# Interface substitutions in a minibinder against a Moorella DUF4829 protein

## The starting interface

The starting design was a helical minibinder of 91 residues directed against a DUF4829 domain-containing protein from Moorella. All structures and effects reported here were computed predictions, not measurements.

Target sequence: MRACKYFSLGLFLGIGLTWGWFALFPSDRVMESALPATAGVQEQAQPFAVIYNFYHALEEGREETCRSLVVPEFQAALAGRPFIQQLQRLRQQDPSLKFVFFLINEQEVDLKAGTAWARGSAEWVSTSKGTFSIRQKIFLLNQQGQWKIQAIEEQG

Starting design: SLEEIVELVKEILEAVKNGSDEVEDLVEELFKILKDGADIFFIINLLANYAKEKGKDSKKDLREVYDALKDARKGDDDAVEKLADALKKIL

Predicted structure:
Amino acid sequence: MRACKYFSLGLFLGIGLTWGWFALFPSDRVMESALPATAGVQEQAQPFAVIYNFYHALEEGREETCRSLVVPEFQAALAGRPFIQQLQRLRQQDPSLKFVFFLINEQEVDLKAGTAWARGSAEWVSTSKGTFSIRQKIFLLNQQGQWKIQAIEEQG
Amino acid sequence: SLEEIVELVKEILEAVKNGSDEVEDLVEELFKILKDGADIFFIINLLANYAKEKGKDSKKDLREVYDALKDARKGDDDAVEKLADALKKIL
């Protein structure tokens, strides 16, 4: 069965069978109710990649990249945000500082309006501070086919 | 595509739940279609949503899953077993 996947890759484009066809008779489909339907996933996830790109650039000190990932109206305010200043100070004092991930608790996407938001926590770790979380609501705007951060609100 | 990622993640969760020996092959297929690190962040948030619906969304357990995903992407020797073990905590 596994060998058929490696043989059949080209046949899938024509008339072949794929591993997915062997899964047509699953024993338990109830589990899938907790996961999103496959249709529409691309549209619902599309806006949020910029959050990961922003925080990785911030971790690495790539300030020009961070600025390019936010809307012009937010670029001037970004450097004055207390959480940005605290992270930049911590990175200077503790080179072990790493971004882990942003965990989304709630989200909304309006592709027609070109807007989205995510509420969740940016998870960080360093030797000096251990693991810590910054709770945020992040607003996103599509500008000419590119998703950018419009605003970041700290949530406590 | 993200749709293919969701399908493979569903298959991986089912294989882990059932104790299937297919987990290693499915994980290998998943990482063949990943483009960048944003895809892994998508996966961890997909799993976090799943765990939240079941009341099992511990940040510690999710970090273990995330670390195992990164180790499996690198091809570490025991990473698939670590991923399966970590996934069991949120199933």

Binder helix 1 lay along a target loop and the helix following it, touching target L35, T38, V41 and Q42. Binder helix 3 formed the centre of the interface: F41 rested on target Y52, F42 on target V41 and A45, and I44 on target F101, while N45 hydrogen-bonded to the strand backbone of target F102 and I104. On binder helix 4, R63 and Y66 covered target V100, and K59 formed a salt bridge with target E123. Below, residues belong to the binder unless marked as the target's.

## The aromatic patch and neighbouring loop

E14R/Y66M changed E14, which had no steady target contact, and Y66, which covered target V100 and F101 and hydrogen-bonded to the former's backbone. Predicted binding was severely impaired relative to the starting design. R14 gained no steady partner, M66 lay against target Y52, and the binder shifted, losing the hydrogen bond from its L2 backbone to target Q42. Methionine may have favoured a different seating, although its effect was not isolated.

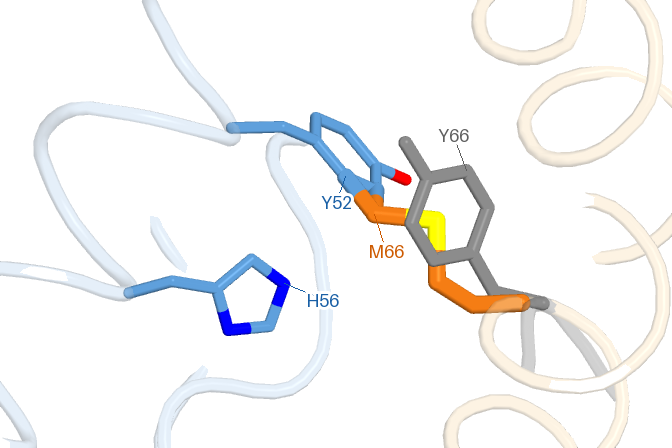
Y66M near target Y52 and H56, with the old binder laid onto the new pose (old side chain gray, new orange, target residues blue). Dashes in these pictures mark polar contacts in a single prediction; a bond that most other predictions lack is treated as absent in the text.

E22Q/L46V altered E22, which lacked a steady partner, and L46, which touched target loop residues L35 and P36. This binder fell far short of the starting design in predicted binding. It could not be placed reliably, so no contacts explain the result. One possibility is that valine, which branches next to the backbone, suited helix 3 poorly.

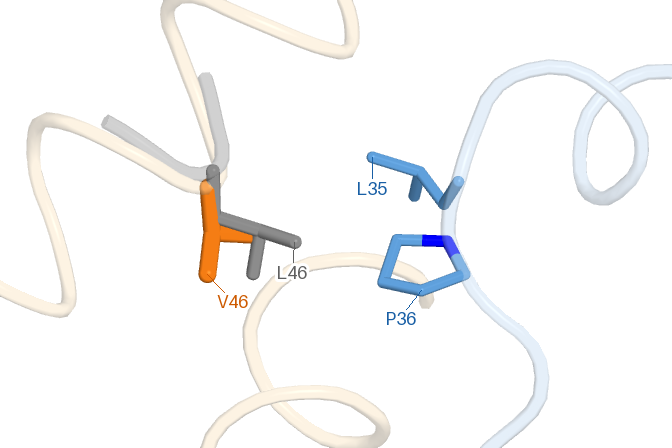
L46V beside target L35 and P36, with the variant laid onto the earlier pose.

E14R/F41Q combined the same change at position 14 with replacement of the phenylalanine resting on target Y52. Compared with the starting design, the pair produced tighter predicted binding and became the current lead. In a shifted pose, Q41 touched target Y52 and F102 and hydrogen-bonded to the backbones of target F48 and F102, while A38 gained contact with target Y52. R14 again had no steady partner. An amide can both donate and accept hydrogen bonds, so glutamine plausibly satisfied backbone groups that phenylalanine could not, though R14 may also have contributed.

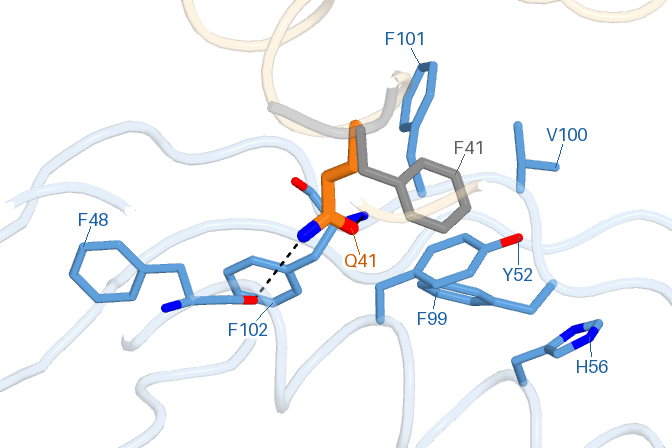
F41Q among target F48, Y52, F101 and F102.

E3Y/A38F placed aromatic rings where E3 had touched target T38 and V41 and A38 had touched target A49 and Y52. The variant was expected to bind less strongly than the current lead. Y3 only grazed its partners. F38 reached target A45 and F48 as well, but the binder moved and Q41 lost its hydrogen bond to target F48. The added bulk may have bought packing at the expense of polar geometry.

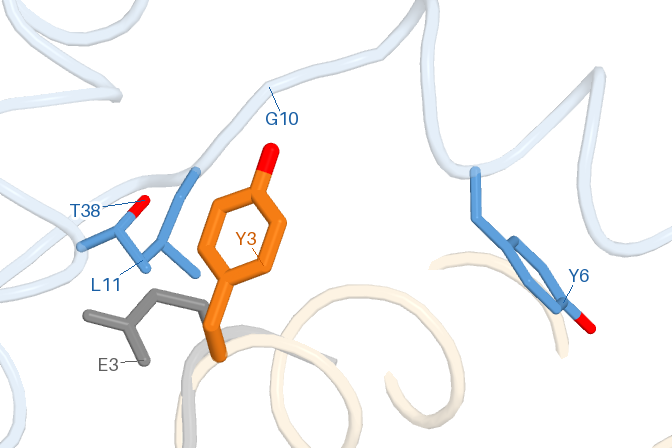
E3Y with target Y6, G10, L11 and T38, the old binder laid onto the new pose.

G37L/Q41W enlarged G37, which just brushed target Y52, and replaced the glutamine bonded to target F48 and F102. Modelled binding was greatly impaired. L37 settled on target Y52, while W41 touched target F48 and I104 and kept only the bond to target F102. The pose shifted, and the current lead's salt bridge from K17 to target D28 disappeared. The larger side chains probably did not fit the existing arrangement.

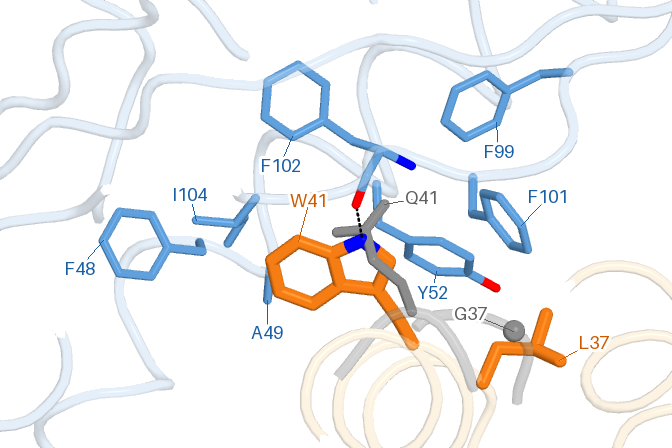
Q41W and G37L near target F48, Y52, F102 and I104.

A38I/Y66D changed the alanine facing target A49 and Y52 and the tyrosine covering target V100 and F101. This binder roughly matched the current lead in predicted binding and was not carried forward. I38 kept alanine's partners and D66 still touched target F101, but the hydrogen bonds to target V100 and F48 were lost. New contacts from L2 to target V41 and from V6 to target T38 may have compensated. Tyrosine therefore appeared replaceable in this setting.

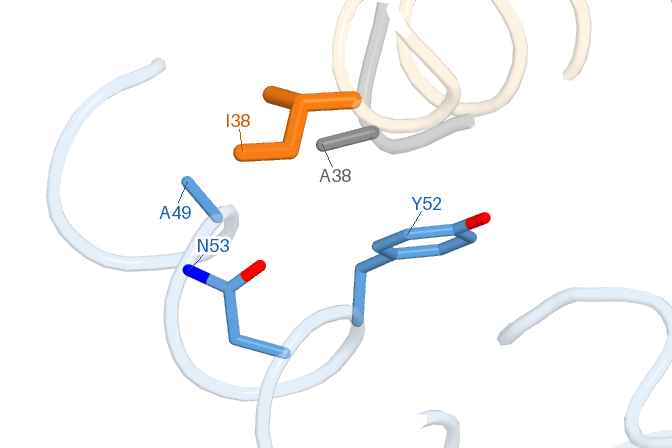
A38I beside target A49, Y52 and N53.

## The strand edge and its flanks

E3Y/I44V replaced the glutamate on target T38 and V41 and shortened the isoleucine on target F101. Relative to the current lead, the substitutions produced much looser predicted binding. No reliable pose emerged. Reduced cover of target F101 was a possible cause, but so was E3Y, which had already appeared in an unfavourable pair.

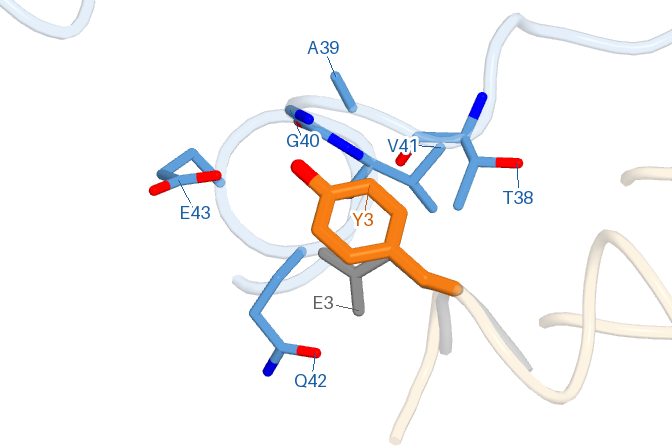
E3Y near target T38, V41, Q42 and E43, with the variant laid onto the earlier pose.

Q41N/N45Q exchanged the lengths of the amides that bonded to the target backbone, Q41 at target F48 and F102 and N45 at target F102 and I104. The variant was predicted to bind far less strongly. N41 touched target Y52 without hydrogen bonds, and Q45 bonded only to target I104. The binder shifted, losing the K17 salt bridge and the A38 contacts. Because both residues remained amides, reach appeared to matter as well as chemistry.

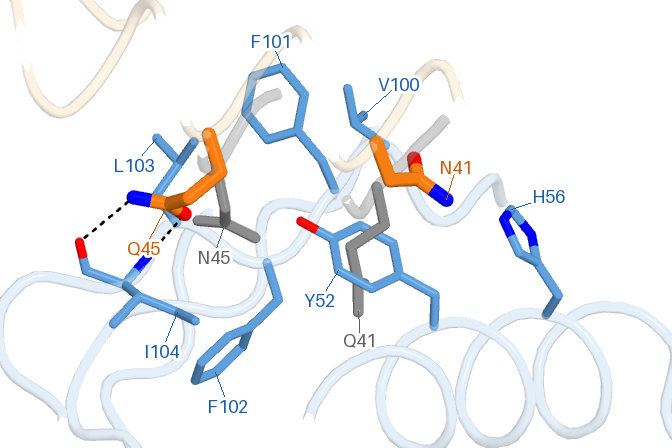
Q41N and N45Q beside target Y52 and the target strand from V100 to I104.

L46I/L62K replaced two leucines, L46 on target P36 and L62 on target L103. Computed binding was sharply impaired, and the binder's placement was uncertain. Isoleucine shares valine's branching near the backbone, while lysine brought charge to a hydrophobic contact; either could have been responsible.

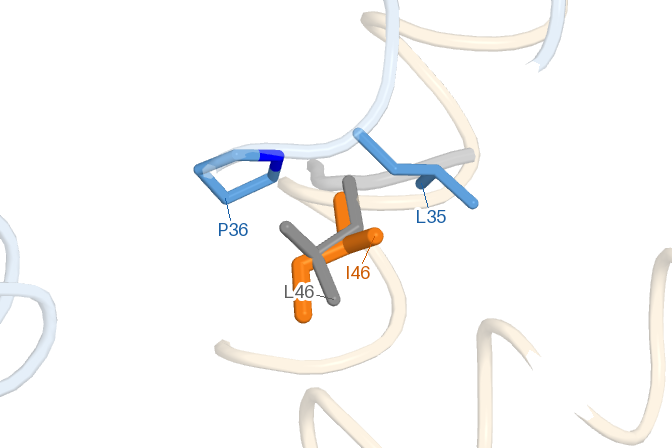
L46I beside target L35 and P36, with the variant laid onto the earlier pose.

K17A/N45Q removed the lysine paired with target D28 and lengthened the amide bonded to target F102 and I104. The resulting binder was about level with the current lead in modelled binding and was not retained. A17 skimmed target M31, Q45 bonded only to target I104, and Q41 lost its bond to target F48. Gains elsewhere may have offset these losses: R14 met target M31, L62 met target F101, and Y66 hydrogen-bonded to target Y52.

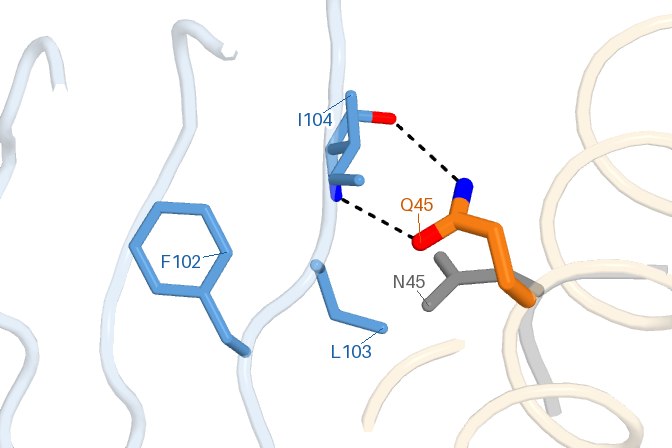
N45Q beside target F102, L103 and I104.

## The outer helix and loop

E7W/K17N changed E7, which lightly touched target T38, and K17, the partner of target D28. Against the current lead, the pair gave much weaker predicted binding. There was no dependable pose to interpret. The salt bridge had been dispensable in K17A/N45Q, suggesting a problem with the incoming tryptophan or asparagine beyond simple loss of the lysine.

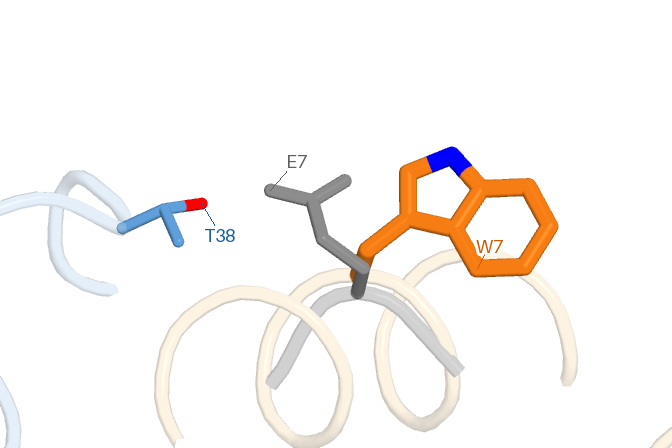
E7W beside target T38, with the variant laid onto the earlier pose.

K54N/R63N shortened two basic residues, K54 on target V30 and R63 on target V100. The variant was expected to bind much less strongly, and its position could not be established. Lysine and arginine have long aliphatic stems that can cover a valine. Asparagine lacks that reach and is less favourable in helices, either of which may have mattered.

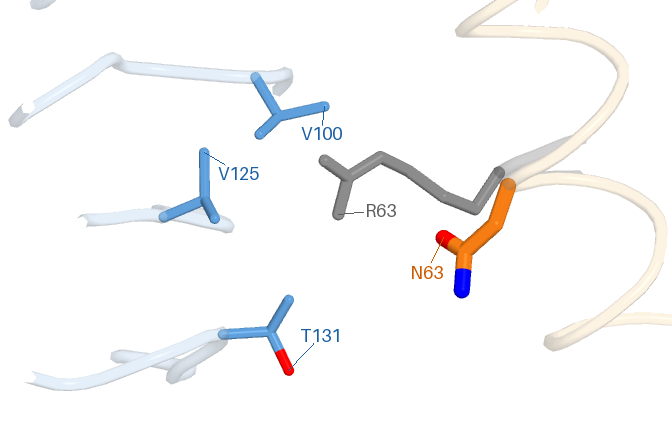
R63N near target V100, V125 and T131, with the variant laid onto the earlier pose.

L46A/Y50D trimmed the leucine on target P36 and replaced the tyrosine on target M31 and A34. Predicted binding was impaired. Neither new residue held a steady contact, the pose shifted, and K17 separated from target D28. Small or charged side chains probably left this nonpolar stretch poorly covered.

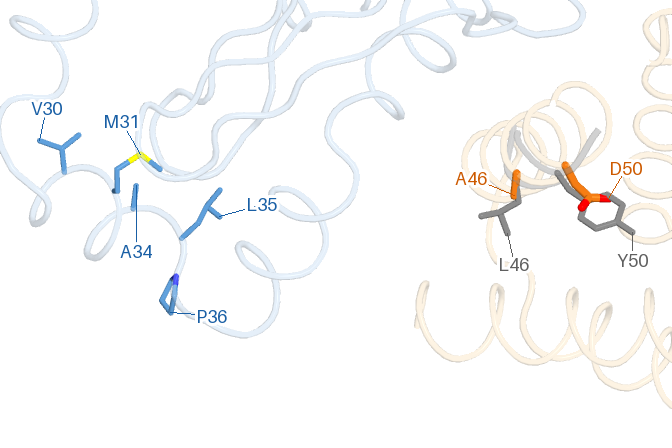
Y50D and L46A near target V30, M31, A34, L35 and P36.

## The central site and strand face

Q41R/L62V replaced the glutamine bonded to target F48 and F102 and shortened the leucine on target L103. This binder greatly underperformed the current lead in computed binding, with no trustworthy pose. Arginine is longer than glutamine and its side chain cannot accept hydrogen bonds, so it may have failed to reproduce the backbone pairing. Poorer packing by V62 was also possible.

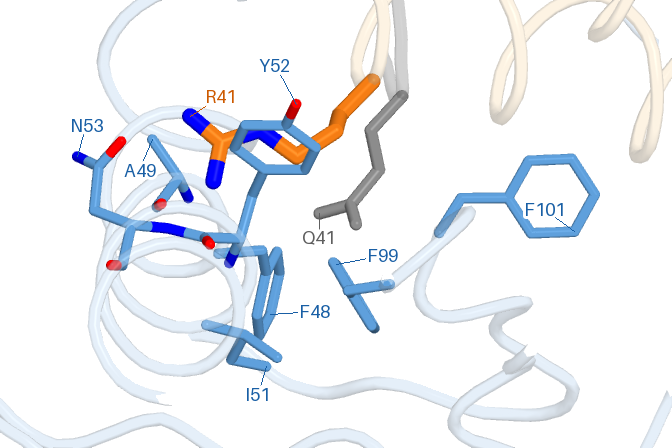
Q41R near target F48, Y52, F99 and F101, with the variant laid onto the earlier pose.

L46Q/R63I changed the leucine against target P36 and the arginine against target V100. Together the substitutions produced tighter predicted binding, and the variant became the current lead. Q46 kept the contact with target P36, while I63 covered both target V100 and F101. L2 also reached target A45, and Y66 hydrogen-bonded to target Y52. Isoleucine plausibly suited the hydrophobic strand face, while glutamine preserved reach without branching near the backbone, but their contributions were not separated.

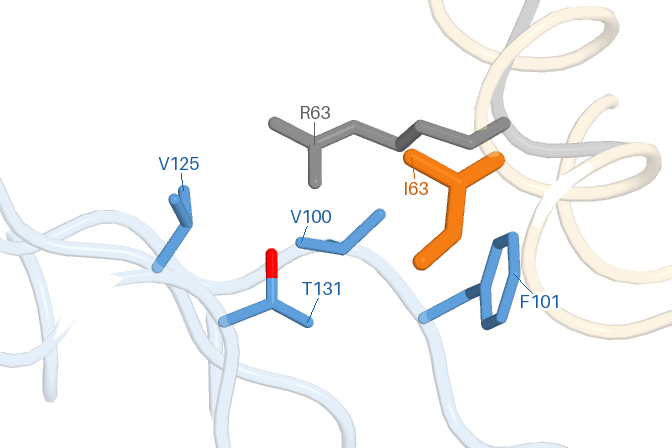
R63I beside target V100, F101, V125 and T131.

K17A/N45Q was then applied to this new background, again altering the partners of target D28 and of target F102 and I104. The variant was predicted to bind less strongly than the current lead and was not kept. A17 had no steady contact and Q45 bonded only to target I104; L2 left target A45, and Q41 no longer packed against target F102. The compensating contacts gained earlier were not gained here, which may explain why a previously neutral pair now carried a cost.

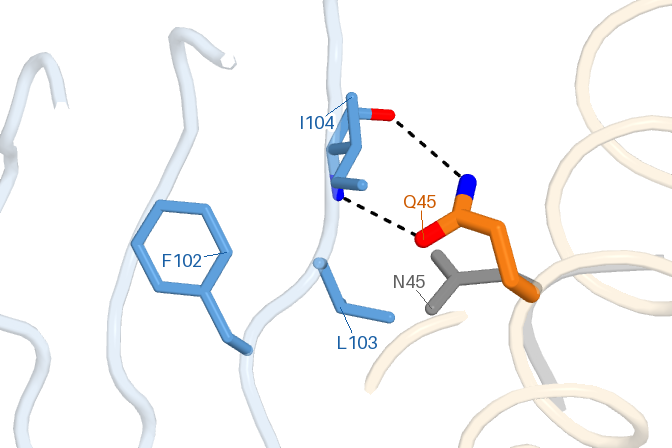
N45Q alongside target F102, L103 and I104.

## The resulting interface

The best design overall carried E14R/F41Q/L46Q/R63I. Its interface was modelled with confidence, and its predicted binding was far better than that of the starting design.

Final design: SLEEIVELVKEILRAVKNGSDEVEDLVEELFKILKDGADIQFIINQLANYAKEKGKDSKKDLIEVYDALKDARKGDDDAVEKLADALKKIL

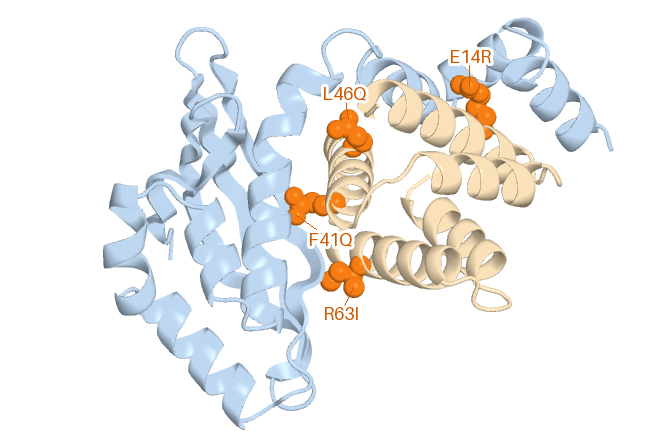
The whole final complex, with the target pale blue, the binder pale orange and side chains that differ from the start as orange spheres.

The predictions favour a binder that meets the target's backbone with amides of the appropriate length: glutamine at position 41 for target F48 and F102, and asparagine at 45 for target F102 and I104. Around these they favour nonpolar packing, with F42 on target V41 and A45, and I44, L62, I63 and Y66 over the strand face formed by target V100, F101 and L103. Position 38 accommodated alanine or isoleucine, and position 46 leucine or glutamine, both able to reach target P36. At the margins, the best design kept helix 1 against target L35, T38 and Q42, and paired K17 and K59 with target D28 and E123.

The predictions disfavoured variants with added bulk at positions 3, 7 or 37, phenylalanine at 38, or asparagine, tryptophan or arginine at 41. The same held for alanine, valine or isoleucine at 46, lysine or valine at 62, methionine at 66, and the shorter replacements V44, D50, N54 and N63. Because every substitution was tested in a pair, these preferences remain inferences, and they can depend on the rest of the binder.